The target is a YraN family protein from Gulosibacter.

Target sequence: MNQRIALGRRGEDLALAYLEDANYEILDRNWRCRAGEIDIIARDARYLICVEVRTRSGIGFGDPLESLTTEKLARMRDLALAWRGEHPEFSGLLRLDAIGVLLTRGGEPQLRHIVGIGARN

Starting minibinder sequence: MKKVKGIIILEINRDEDGNLIVRAKIKYMTKDGITIELEVQYESQDAAEAVREYFEERGFKNVEIKKVN

All structures and binding outcomes described here are computed, not measured.

Does the binder mutation T35Y tend to improve or spoil predicted binding?

Result: It seems to do neither. On the binder's third strand, either residue forms backbone hydrogen bonds with target P109 and L111. Tyrosine adds contact with target Q110, while binder E57 loses its salt bridge to target R46. T35 stays.

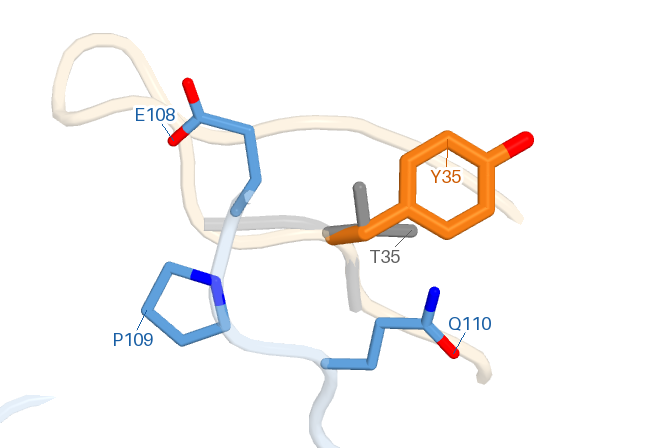
T35Y near target P109 and Q110, with the old side chain gray, the new one orange and target residues blue. Here and below, any dashes link polar atoms that lie close in one sampled model; the discussion ignores those that don't recur across predictions.

Is M29S a predicted upgrade?

Result: No, more of a sidegrade. Neither methionine nor serine at this second-strand position touches the target consistently, which may explain the tolerance. M29 stays.

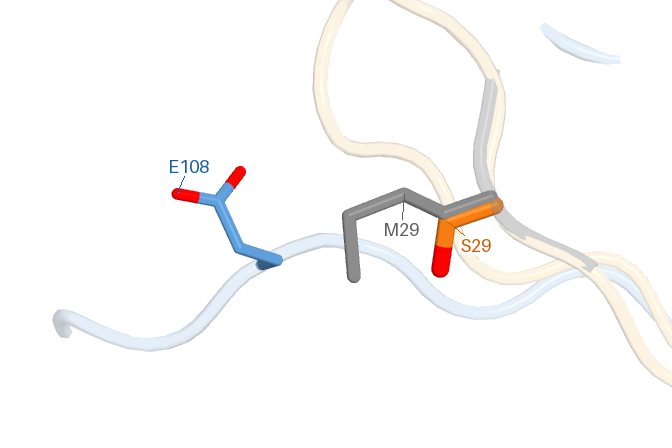
M29S, shown with target E108.

What consequence does K2R have for modelled binding?

Result: Essentially none. The loop lysine has no lasting target contact, and the similarly charged arginine only grazes target D21. K2 stays.

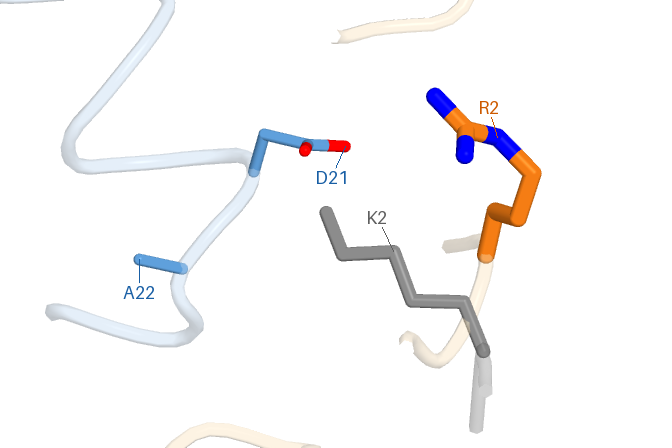
K2R beside target D21 and A22.

Is L38G expected to improve or spoil binding?

Result: It tends to spoil it. On the third strand, L38 rests against target H113, whereas the glycine variant cannot be placed reliably on the target. Removing the side chain probably costs both packing and strand rigidity.

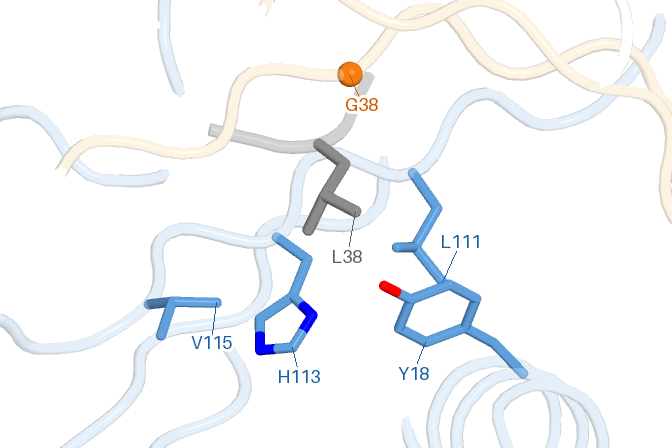
L38G overlaid on the earlier design's pose, with target Y18, L111, H113 and V115.

Is A48L an upgrade in the predictions?

Result: Yes, a large one, and it becomes the best design so far. Neither residue at this helix position makes steady target contact. However, binder E57 gains contact with target D44 and hydrogen bonds with target N23 and A45. Leucine may act indirectly by settling the helix.

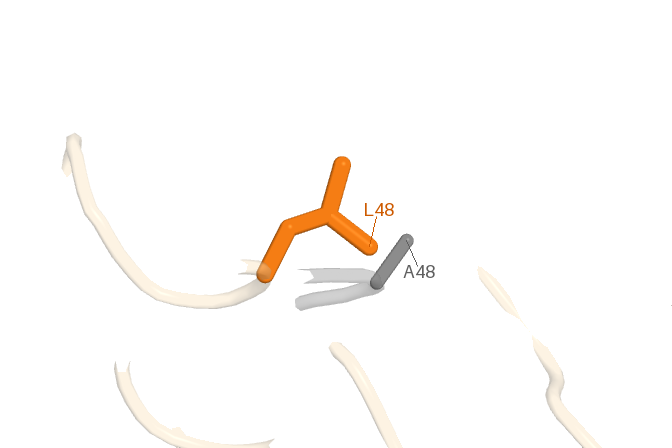
A48L, with no target residue near enough to draw.

What does L38R do to predicted binding?

Result: Binding becomes much weaker. Arginine keeps leucine's contact with target H113 and reaches target V115, but binder Y54 loses its hold on target Y24 and V115, and binder E53 loses its salt bridge to target R46. A long, charged side chain plausibly disrupts this largely nonpolar patch.

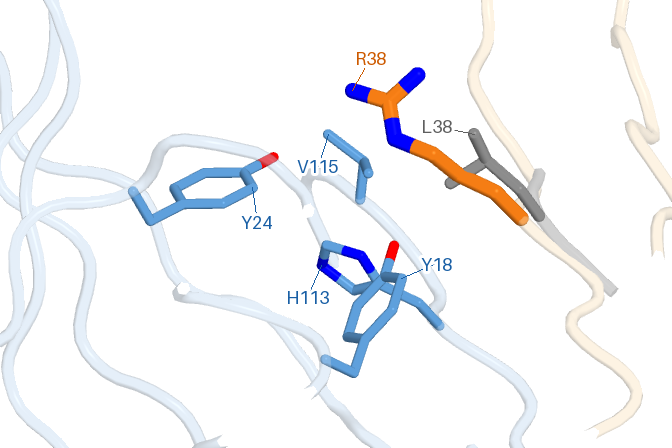
L38R among target Y18, Y24, H113 and V115.

Does Y54H tend to help or harm computed binding?

Result: It tends to harm it. From the binder's helix, Y54 lies against target V115 and hydrogen-bonds to target Y24. Histidine retains only the V115 contact, perhaps because it is too short to reach Y24.

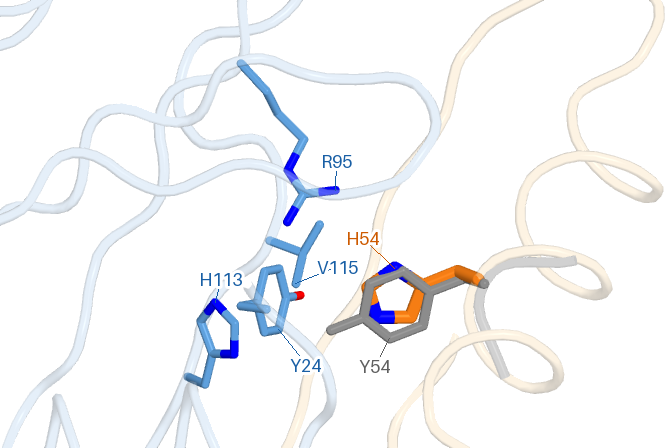
Y54H with target Y24, R95, H113 and V115.

Does Y42Q count as a predicted upgrade?

Result: No, a large downgrade. Third-strand Y42 only brushes target Y47 and R95, and glutamine makes no lasting contact. Binder E53 also loses its salt bridge to target R46, and binder E57 its bond to target N23. The ring may help hold the neighboring helix in place.

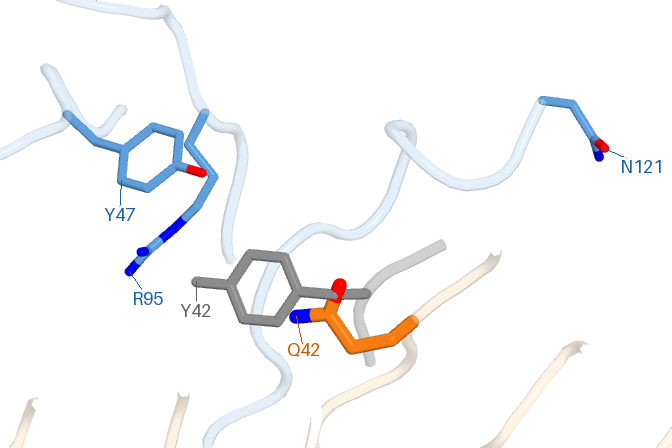
Y42Q near target Y47 and R95.

What consequence is E57Q expected to have for binding?

Result: Binding becomes weaker. Glutamine at this helix position keeps the backbone hydrogen bond with target N23, but loses glutamate's contact with target D44 and its bond to the target's A45 backbone. Those losses apparently outweigh removing a negative charge near D44.

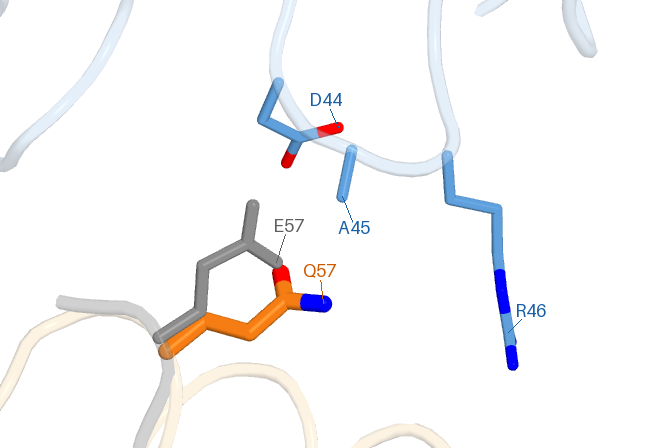
E57Q beside target D44, A45 and R46.

Does E53K improve or spoil binding in the models?

Result: It tends to spoil it. Helix residue E53 forms a salt bridge with target R46, and lysine puts a positive charge there instead, so repulsion is the likely cause. Binder E57 also loses its contacts with target N23, D44 and A45.

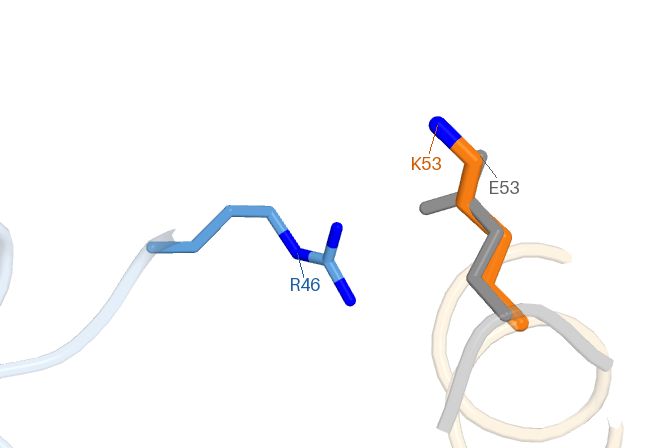
E53K with target R46.

Is E37D predicted to be an upgrade?

Result: Yes, and it joins A48L in the best design so far. Both acids on the third strand form backbone hydrogen bonds with target L111 and H113 and lie against target R112. Elsewhere, binder E57 loses contact with target D44 and A45, and binder R58 loses its hydrogen bond to target Y24. The contacts do not explain the gain.

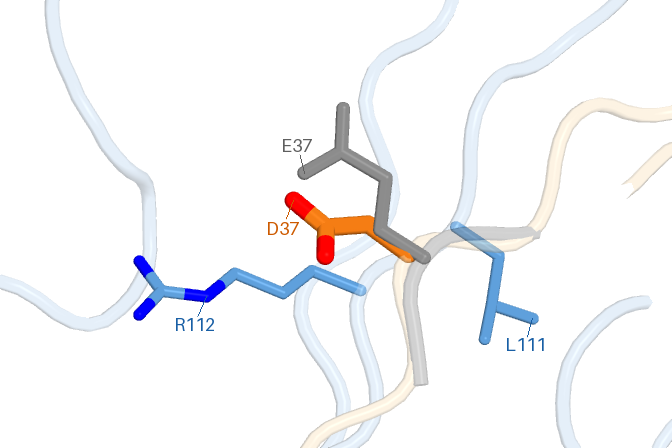
E37D next to target L111 and R112.

How does L38V affect predicted binding?

Result: Binding becomes weaker. Valine keeps the contact with target H113 and adds target Y18. Yet farther along the strand, binder Q41 loses its backbone bond with target V115, and binder Y42 loses target Y47 and R95. Together with glycine and arginine, this suggests that leucine's shape matters as well as its nonpolar character.

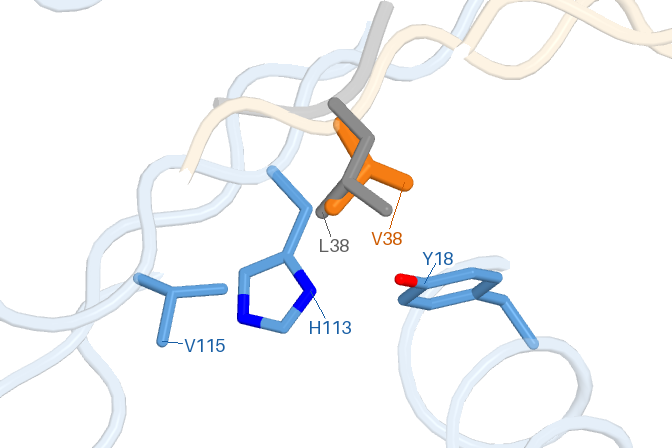
L38V with target Y18, H113 and V115.

Would T35I be expected to improve or spoil binding?

Result: It seems to do neither. Isoleucine keeps threonine's backbone bond with target L111, adds one with target P109 and touches target Q110. As with tyrosine, extra contact brings no clear benefit, suggesting that this position works mainly through its backbone. T35 stays.

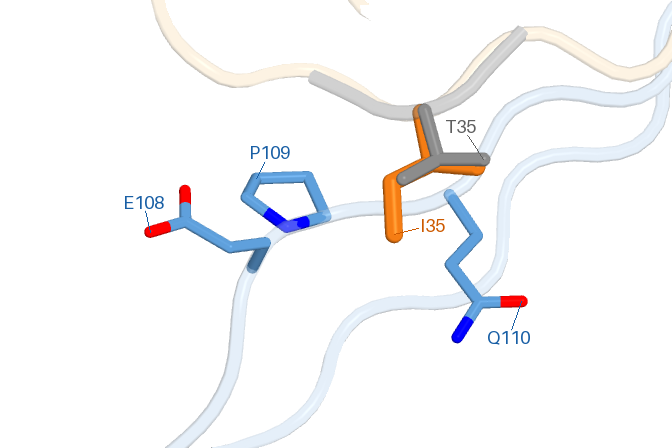
T35I beside target E108, P109 and Q110.

Is Y42M an upgrade by computation?

Result: No, more of a sidegrade, so Y42 stays. In the best design so far, Y42 rests on target Y47 and hydrogen-bonds to target R95, while methionine merely skims Y47. Since methionine is tolerated and glutamine fared badly in an earlier design, nonpolar bulk may matter more than the hydrogen bond.

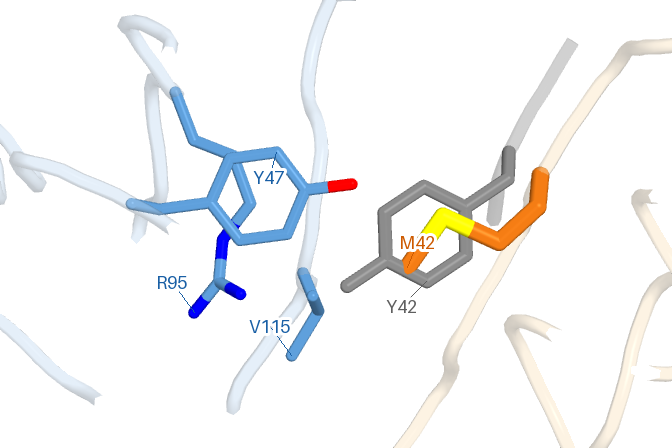
Y42M near target Y47, R95 and V115.

What consequence does I36L have for predicted binding?

Result: Binding becomes weaker. Third-strand I36 sits against target Y18 and L111. With leucine the binder shifts, and this side chain meets target L14, P109 and L111. Binder T35 loses its backbone bond with target L111, and binder D37 swaps its bond with target H113 for one with P109. Isoleucine's branching near the backbone may help keep the strands aligned.

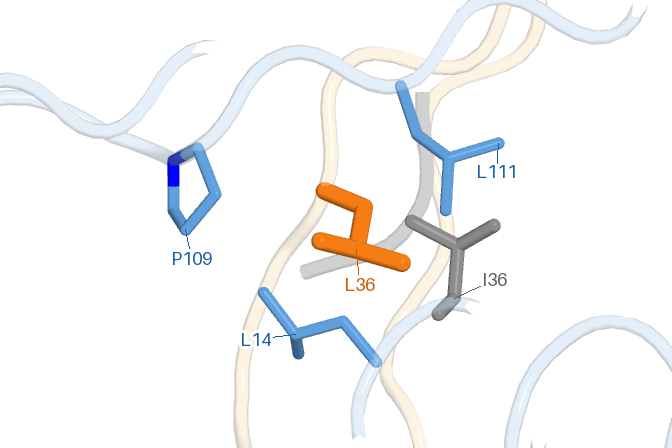
I36L with target L14, P109 and L111, the old binder overlaid on the new pose.

Does Y54L tend to improve or spoil modelled binding?

Result: It spoils it badly. Leucine keeps neither tyrosine's bond to target Y24 nor its contact with target V115. Binder R58 rearranges, gaining hydrogen bonds to target Y18 and Y24 but losing its salt bridge to target D44. Histidine retained V115 and suffered less, so both the ring and the hydroxyl probably contribute.

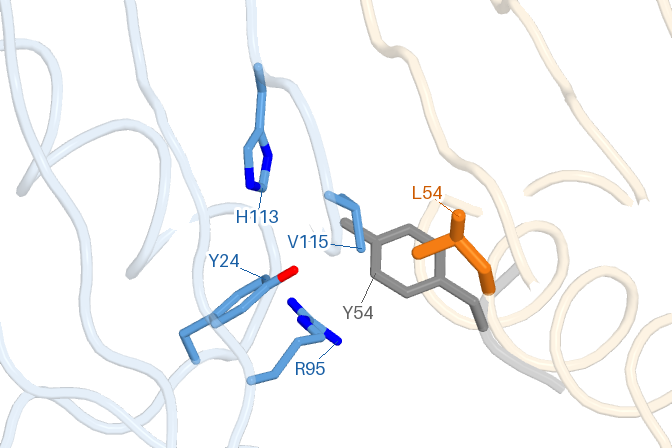
Y54L among target Y24, R95, H113 and V115.

Is Q41N an upgrade for predicted binding?

Result: Yes, and it is carried forward. On the third strand, asparagine keeps glutamine's backbone bond with target V115, adds a side-chain hydrogen bond to that residue's backbone and touches target R120. The shorter amide seems better placed to reach the target's strand.

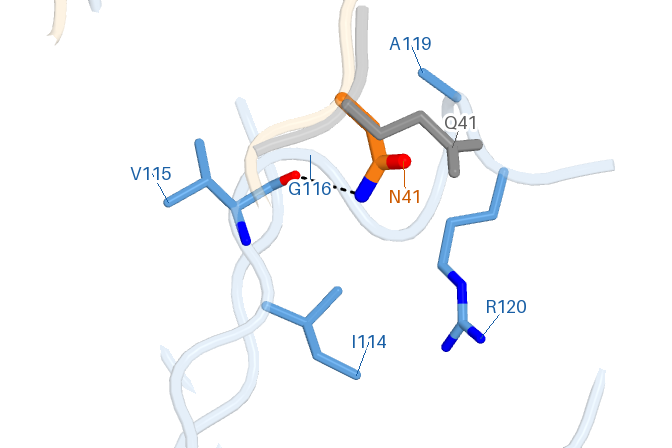
Q41N with target V115, G116 and R120.

The best design overall combines A48L, E37D and Q41N. It is predicted to bind far better than the starting design, with a confidently modelled interface.

Final sequence: MKKVKGIIILEINRDEDGNLIVRAKIKYMTKDGITIDLEVNYESQDALEAVREYFEERGFKNVEIKKVN

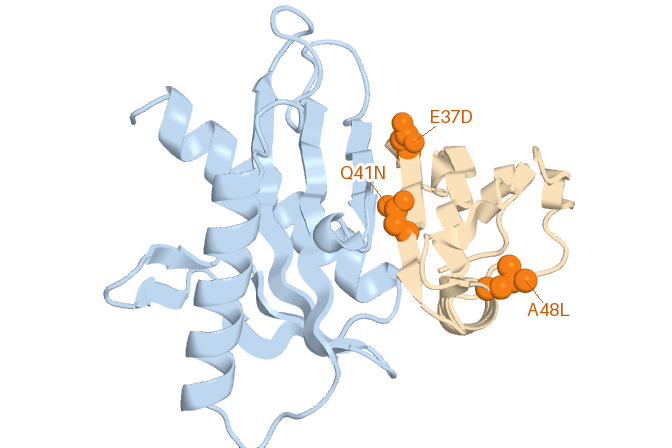
The final complex, with the target pale blue, the binder pale orange and side chains that differ from the start as orange spheres.

The predictions favor a binder strand that pairs with target L111, H113 and V115 through the backbones of binder positions 35, 37, 39 and 41. Along it, they prefer isoleucine at 36 against target Y18 and L111, leucine at 38 against target H113, aspartate at 37 and asparagine at 41. Position 42 appears to need nonpolar bulk near target Y47, while 35 is permissive. Binder E39, which forms salt bridges with target R112 and R120, and binder V40, against target V115, are untested.

On the binder's helix, the predictions favor leucine at 48, glutamate at 53 facing target R46, tyrosine at 54 spanning target Y24 and V115, and glutamate at 57 near target N23. Binder R58 pairs with target D44 but is also untested.

The models argue against glycine, valine or arginine at binder position 38, leucine at 36, glutamine at 42 or 57, a positive charge at 53, and smaller side chains at 54. Added contact alone is a poor guide, since several variants gain it while disturbing the strand pairing or the helix's hold on the target.